Biochemist: The target is a colicin D immunity protein domain-containing protein from Opitutus sp. ER46: MSRPLGILEEGKMKKIHKDCIKKYIELIGQYDSGDIDASAFEVLYIRKFKRESIDLPKDVFEELDRLFGDVDAYSPDDRDRVIGSIDEGALRMSAKRTLSALRLVCGIT

The starting nanobody, numbered sequentially, is: QVQLQESGGGLVQAGGSLRLSCAVSGINLSFYRMYWYRQAPGKQRELVAIIYVNGRADYADSAKGRFTISRDNTKNTVYLQMDNLKPEDTAVYYCNAKEGSDSYWGQGTQVTVSS

The predicted pose of the binder on its target:
């Protein structure tokens, strides 16, 4: 049996952490499904992550922080020619990978 | 209402330095990517520098190594330190704030570099 993330080794996750992660799953899922566009997702995600007061497990925090970096680097305007910016296709792939990771942590398929 | 106000421009000799400031009101700067653009007479406005929400910075090739963008979120202010100025840097410099589809511009500050 492969060893799961550290928060799963005890056989259960705290309710406060699970509830917090589910709200990220809901937001990222809205973007992944197309219910909100990239501009709305950018505003909502950055504000949610920066205002996060829950001390999340390290592996979860690192995944959310990775997505935060990609959201921050997203440029909707191809005329912005700076190293490190990403386009919407890359943003969608990054969001989908985070969504899948968070669903696994919460046991959602 | 959102206002961006640039200051610190002026006349400087080549090789000199200037520090531009952009005072921001009406929005919380900490949620915005902040940009400096410039526009020389007869030219299109061009990107000079960007500071991301997470604090990283990127520069146009013409600014790398000479210019530094920074911000102070407690003062809601963005800065552009410009060193080793050249006559080619003569332009109106604009501060810009972006979040999602929101984009706000200042009125600009003139920088003139004499040889």
């Amino acid at each position: 049996m492969s060893r799961p993330l550290g928060i799963l080794e005890e056989g259960k996750m705290k309710k406060i952490h699970k509830d917090c992660i589910k709200k990220y799953i809901e937001l990222i899922g809205q973007y992944d499904s197309g219910d909100i566009d990239a501009s709305a997702f950018e505003v909502l995600y950055i504000r949610k992550f920066k205002r996060e007061s829950i001390d999340l497990p390290k592996d979860v925090f690192e995944e959310l922080d990775r997505l935060f970096g990609d959201v921050d680097a997203y440029s909707p305007d191809d005329r912005d020619r700076v190293i490190g910016s990403i386009d919407e296709g890359a943003l969608r792939m990054s969001a989908k990978r985070t969504l899948s990771a968070l669903r696994l942590v919460c046991g959602i398929t | 209402q959102v206002q961006l106000q640039e200051s610190g421009g002026g006349l400087v000799q080549a090789g000199g330095s200037l520090r531009l400031s952009c005072a921001v009101s009406g929005i919380n700067l900490s949620f915005y990517r902040m940009y400096w653009y410039r526009q020389a007479p007869g030219k299109q406005r061009e990107l000079v520098a960007i500071i991301y929400v997470n604090g990283r910075a990127d520069y146009a090739d013409s600014a790398k190594g000479r210019f530094t963008i920074s911000r102070d979120n407690t003062k809601n202010t963005v800065y552009l330190q410009m060193d080793n100025l050249k006559p080619e840097d003569t332009a109106v410099y604009y501060c810009n704030a972006k979040e999602g589809s929101d984009s706000y511009w200042g009125q600009g500050t003139q920088v003139t570099v004499s040889s």

Structural biologist: All structures and binding outcomes here are computed predictions, not assay results.

Biochemist: Taking that nanobody as the template, does it bind better with F31Y and R56L?

Structural biologist: No, it is predicted to bind far worse. The template's Phe31, in CDR1, lies against the target's Arg47, Lys50 and Arg51, while its Arg56, in CDR2, only grazes target Ala73. The mutant has no reliable pose, so the cause is unclear.

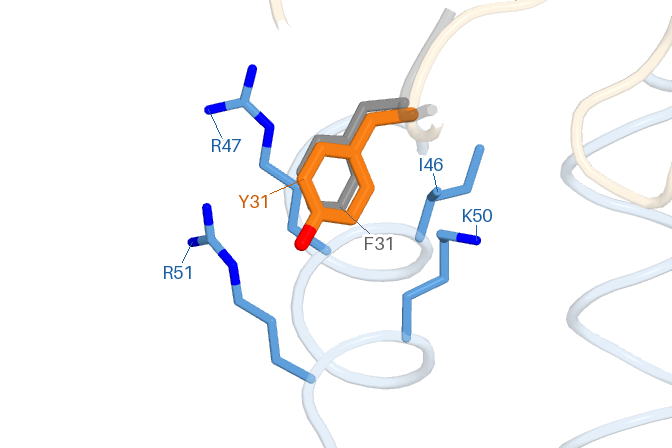
F31Y overlaid on the template's pose, with the old side chain gray, the new one orange and target Ile46, Arg47, Lys50 and Arg51 blue. The close-ups each come from a single predicted structure, whose polar contacts are dashed; the text follows the consensus of the predictions, so the two can differ.

Biochemist: Does the Y35D, D58R mutant outperform the template?

Structural biologist: No, it is predicted to underperform badly. Position 35 loses its faint contact with target Asp80, and position 58 shifts from target Val82 to Ile83. The binder's Arg33 trades its salt bridge with target Glu42 for one with Asp80, suggesting that the altered charges pull it out of place.

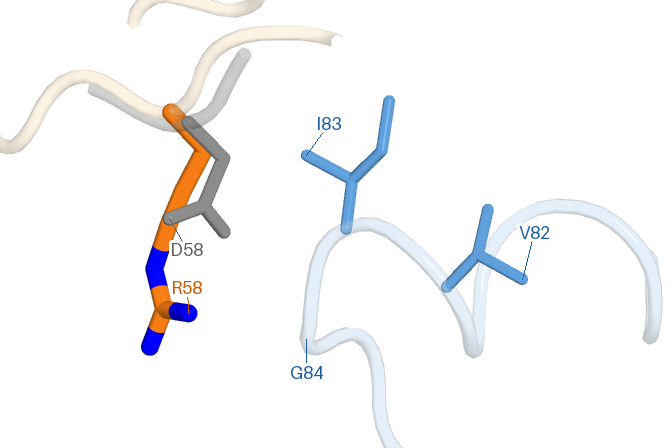
D58R near target Val82, Ile83 and Gly84.

Biochemist: Do V53I and G100I sacrifice binding strength?

Structural biologist: Yes, predicted strength falls sharply. In CDR2, Ile53 keeps valine's contacts with target Ile46, Lys50, Phe68 and Asp72. In CDR3, Ile100 meets target Ser39 and Val43 but loses glycine's backbone hydrogen bond to Glu42, and the binder's Glu99 comes off Val43. Crowding there is plausible.

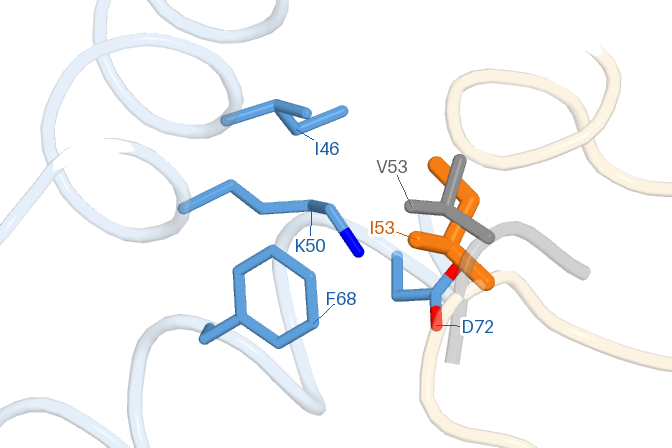
V53I among target Ile46, Lys50, Phe68 and Asp72.

Biochemist: Is binding better with V53L and G100S?

Structural biologist: No, it is modelled as worse. Ser100 keeps the bond to target Glu42 and adds one to Ser39. However, Leu53 loses contact with target Lys50, and the binder's Asn54 leaves target Phe68, so leucine may fit less well.

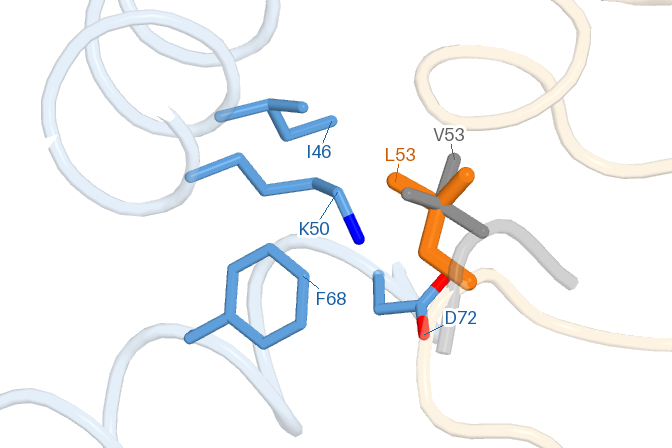
V53L among target Ile46, Lys50, Phe68 and Asp72.

Biochemist: Does the R56L, G100Q mutant beat the template?

Structural biologist: No, it falls far behind in the predictions, with no dependable pose. Glutamine adds bulk where the binder's backbone meets target Glu42, but R56L also appeared in the first mutant, so either could be responsible.

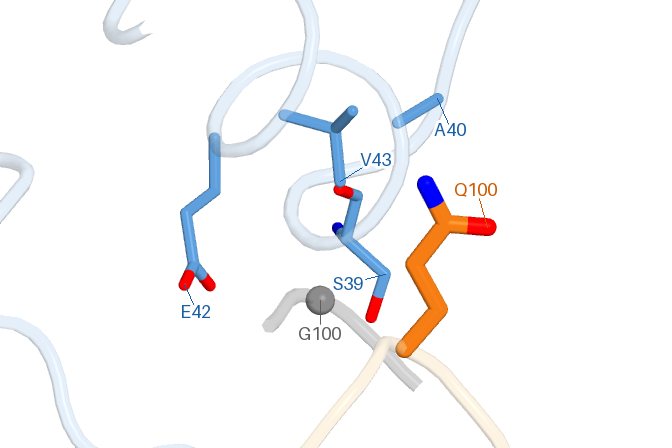
G100Q overlaid on the template's pose near target Ser39, Glu42 and Val43.

Biochemist: Do R33N and Y35K cost binding strength?

Structural biologist: Yes, the predicted cost is large, and the pose becomes uncertain. The template's Arg33, in CDR1, pairs with target Glu42 and hydrogen-bonds to the backbone of Asp72 and Tyr74. Short, neutral asparagine probably cannot do this, though lysine near target Asp80 may also contribute.

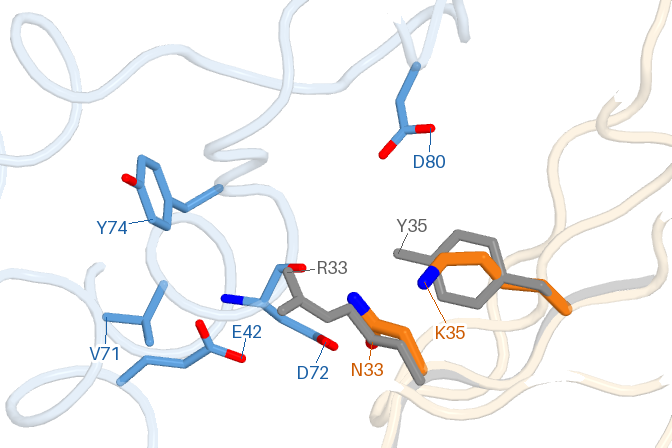
R33N and Y35K overlaid on the template's pose near target Glu42, Asp72, Tyr74 and Asp80.

Biochemist: Does the nanobody bind better with S30D and V53S?

Structural biologist: No, about the same is predicted, so the template stays. Where Ser30 hardly reached target Lys50, Asp30 forms a salt bridge and a backbone hydrogen bond. Ser53 gives up valine's packing but gains hydrogen bonds to target Asp72 and Lys50. The polar gains may offset the lost packing.

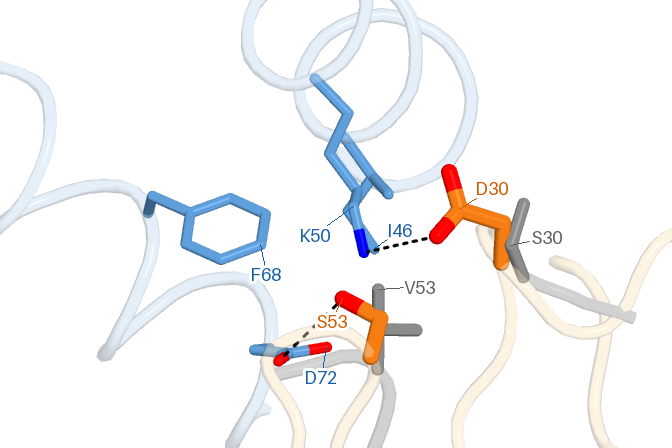
V53S and S30D near target Ile46, Lys50, Phe68 and Asp72.

Biochemist: Does the R33S, I50M mutant outperform the template?

Structural biologist: No, its predicted binding is far poorer, with no convincing pose. The binder's Ile50 only brushes target Val82, so the likelier problem is serine, which lacks arginine's reach and charge for target Glu42.

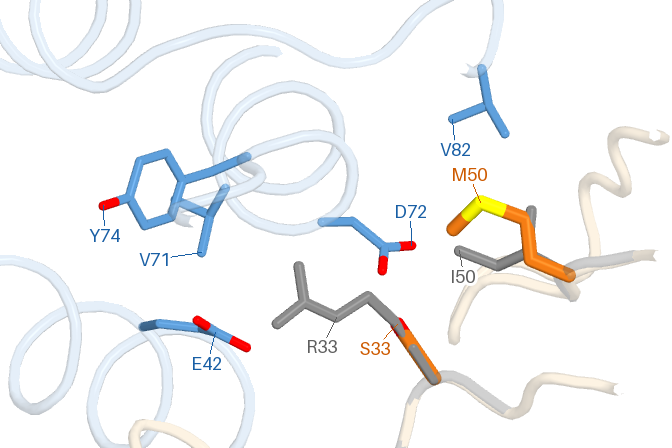
R33S and I50M overlaid on the template's pose near target Glu42, Asp72, Tyr74 and Val82.

Biochemist: Is strength sacrificed with R33F and V53N?

Structural biologist: Yes, heavily, by prediction, and no pose is trustworthy. Phenylalanine cannot donate hydrogen bonds to the target backbone as arginine does, and asparagine replaces a valine nestled against target Ile46 and Phe68. Either could matter.

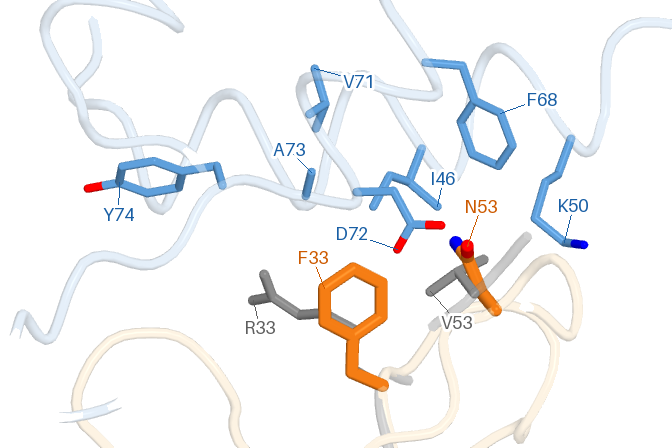
R33F and V53N overlaid on the template's pose near target Ile46, Phe68, Asp72 and Tyr74.

Biochemist: Do G100K and S101F give better binding?

Structural biologist: No, far worse is expected, and the mutant cannot be placed reliably. Both put large side chains into CDR3 where small ones lay beside target Glu42 and Ser39, which may crowd that helix.

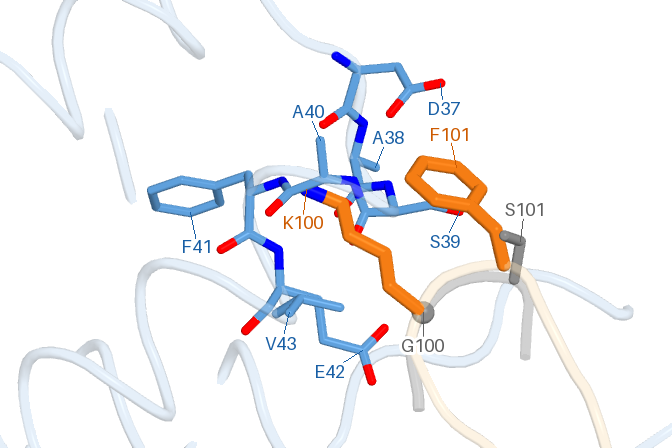
G100K and S101F overlaid on the template's pose near target Asp37, Ser39, Glu42 and Val43.

Biochemist: Does the Y52R, V53T mutant outperform the template?

Structural biologist: Yes, it is predicted to, and it becomes the template. In CDR2, Arg52 keeps tyrosine's packing on target Asp72 and Ala73, adding hydrogen bonds to Ser85 and the Asp72 backbone. Thr53 loses much of valine's packing, but offers Asp72 a hydroxyl and bonds to target Lys50 through its backbone. The binder's Arg56 also reaches target Gly84. This acidic, polar patch seems to suit hydrogen-bond donors, though neither substitution can take sole credit.

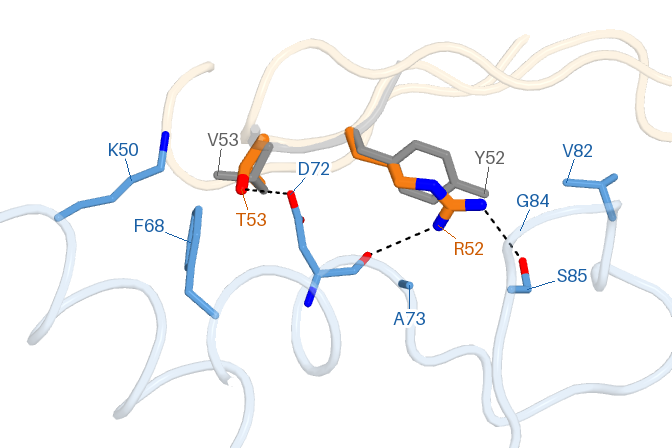
V53T and Y52R near target Lys50, Asp72, Ala73 and Ser85.

Biochemist: Do F31K and N54S sacrifice strength?

Structural biologist: Yes, predicted strength drops. Lys31 abandons phenylalanine's packing on target Arg47, Lys50 and Arg51 and brings a positive charge near Arg51, which probably repels it. In CDR2, Ser54 keeps asparagine's contacts with target Phe68 and Asp72 and adds a side-chain hydrogen bond to Asp72.

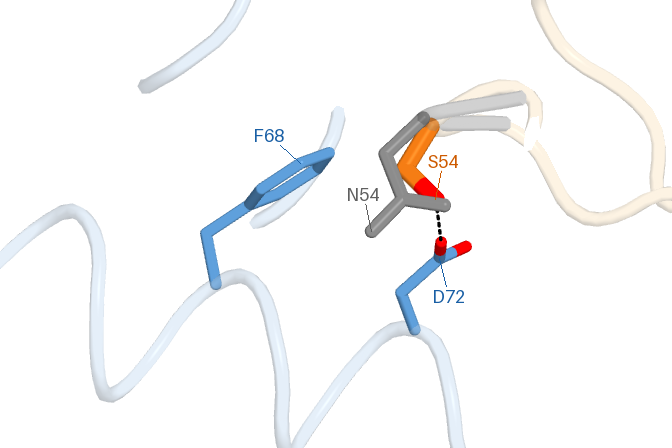
N54S beside target Phe68 and Asp72.

Biochemist: Does the nanobody bind better with R52E and E99Q?

Structural biologist: No, far worse in the model, without a credible pose. Glu52 would put a negative charge beside target Asp72, and Gln99 cannot keep glutamate's salt bridge to target Arg47. Both plausibly spoil the charge match.

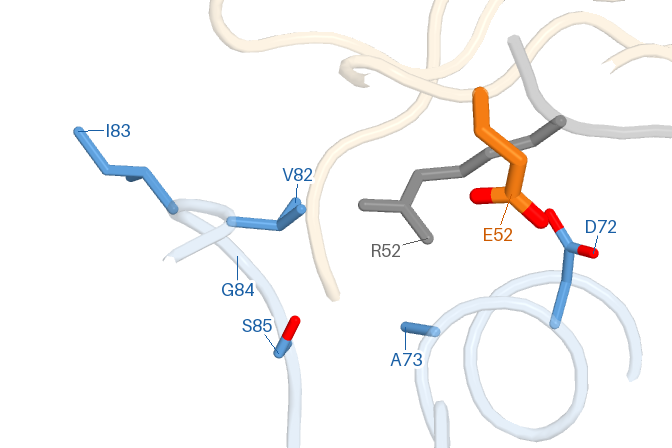
R52E near target Asp72, Ala73 and Ser85.

Biochemist: Does the S30T, R52I mutant surpass the template?

Structural biologist: No, it is predicted to trail far behind, and its pose is unresolved. Position 30 bonds to target Lys50 through its backbone, which threonine could still do. Isoleucine cannot make arginine's hydrogen bonds to target Asp72 and Ser85, so it is the stronger suspect.

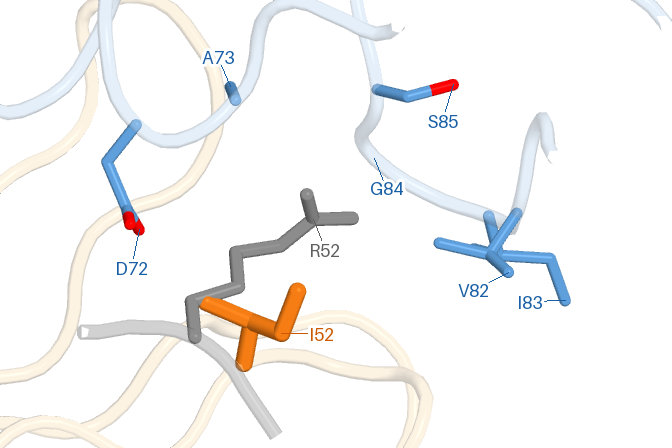
R52I near target Asp72, Ala73 and Ser85.

Biochemist: Do F31V and Y32N give up binding strength?

Structural biologist: Yes, a great deal, as computed. Val31 touches target Ile46 and Lys50 but no longer Arg47 or Arg51, and Asn32 loses tyrosine's slight contact with Arg47. CDR2 also loses its bonds to target Gly84 and Ser85, so shrinking these CDR1 side chains may shift the whole binder.

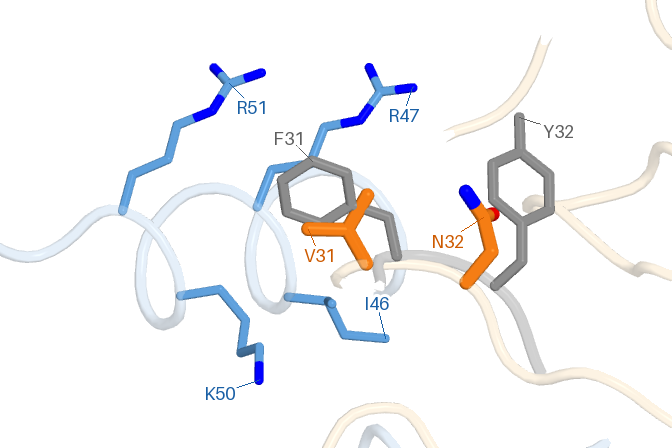
F31V and Y32N near target Ile46, Arg47, Lys50 and Arg51.

Biochemist: Is binding better with N54S and S101R?

Structural biologist: Yes, it is predicted to be better, and both enter the template. Ser54 again adds a hydrogen bond to target Asp72. Where Ser101 scarcely met target Ser39, Arg101 rests against it and forms a salt bridge with target Asp37. The earlier setback with N54S therefore probably came from F31K, although serine's own contribution remains unknown.

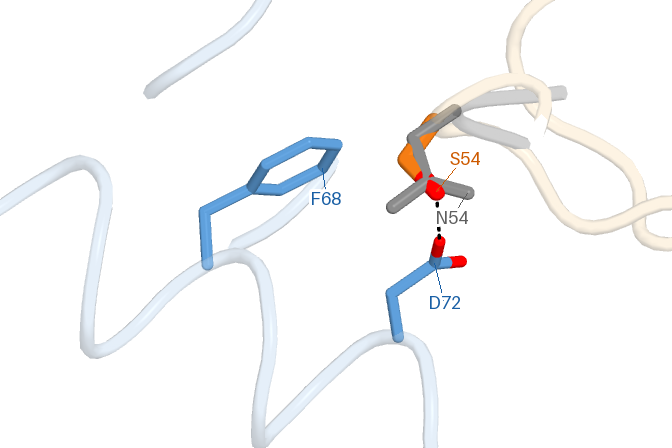
N54S beside target Phe68 and Asp72.

Biochemist: Does the S30I, R33K mutant outperform the template?

Structural biologist: Yes, it does in the predictions, and both are kept. Ile30 retains the backbone bond to target Lys50. Lys33 preserves arginine's salt bridge with target Glu42 and its bonds to the backbone of Val71, Asp72 and Tyr74, while its packing moves from Glu42 to Asp72. The binder's Gly100 loses its bond to Glu42. These contacts do not clearly explain the gain.

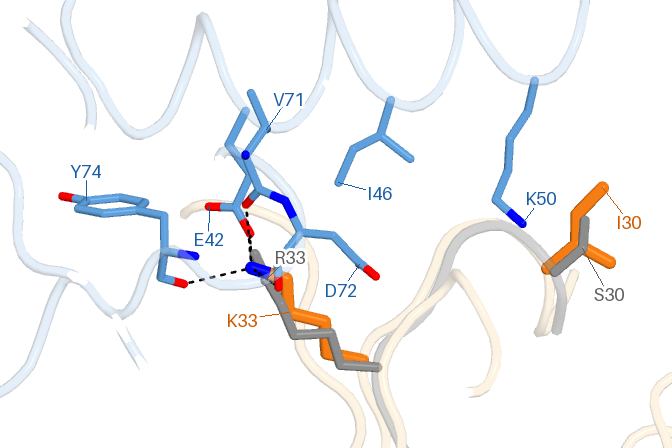
R33K and S30I near target Glu42, Lys50, Val71, Asp72 and Tyr74.

Biochemist: Which design comes out best overall?

Structural biologist: That last one, carrying S30I, R33K, Y52R, V53T, N54S and S101R. It has a confidently modelled interface and is predicted to bind far better than the start: QVQLQESGGGLVQAGGSLRLSCAVSGINLIFYKMYWYRQAPGKQRELVAIIRTSGRADYADSAKGRFTISRDNTKNTVYLQMDNLKPEDTAVYYCNAKEGRDSYWGQGTQVTVSS

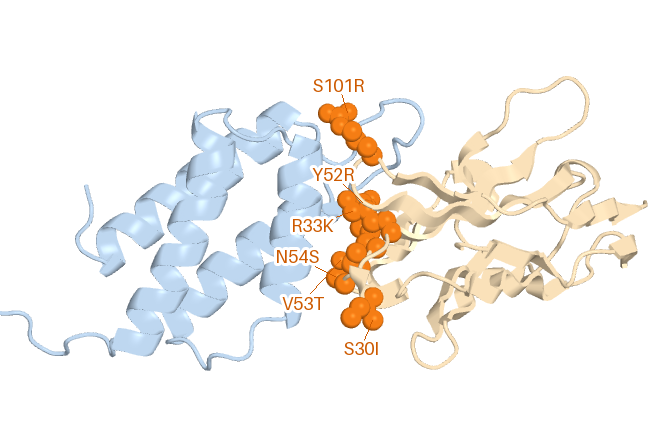
The final complex, with the target pale blue, the binder pale orange and side chains that differ from the start as orange spheres.

Biochemist: What does this target want from a binder?

Structural biologist: The predictions favor a long, positive side chain at binder position 33, linking target Glu42 to the backbone around Asp72. They favor hydrogen-bond donors around that aspartate, with arginine at 52 and small hydroxyl-bearing residues at 53 and 54. The target's basic helix appears to suit binder Phe31 against Arg47, Lys50 and Arg51, and binder Glu99 paired with Arg47. At the edges, binder Arg101 pairs with target Asp37, while binder Tyr37, Leu47 and Lys98 gather around target Asp80.

The predictions argue against neutral residues at 33, acidic or aliphatic ones at 52, replacing Phe31, enlarging Gly100 and adding charges at 35. Because every mutant carries paired substitutions, these preferences remain inferences.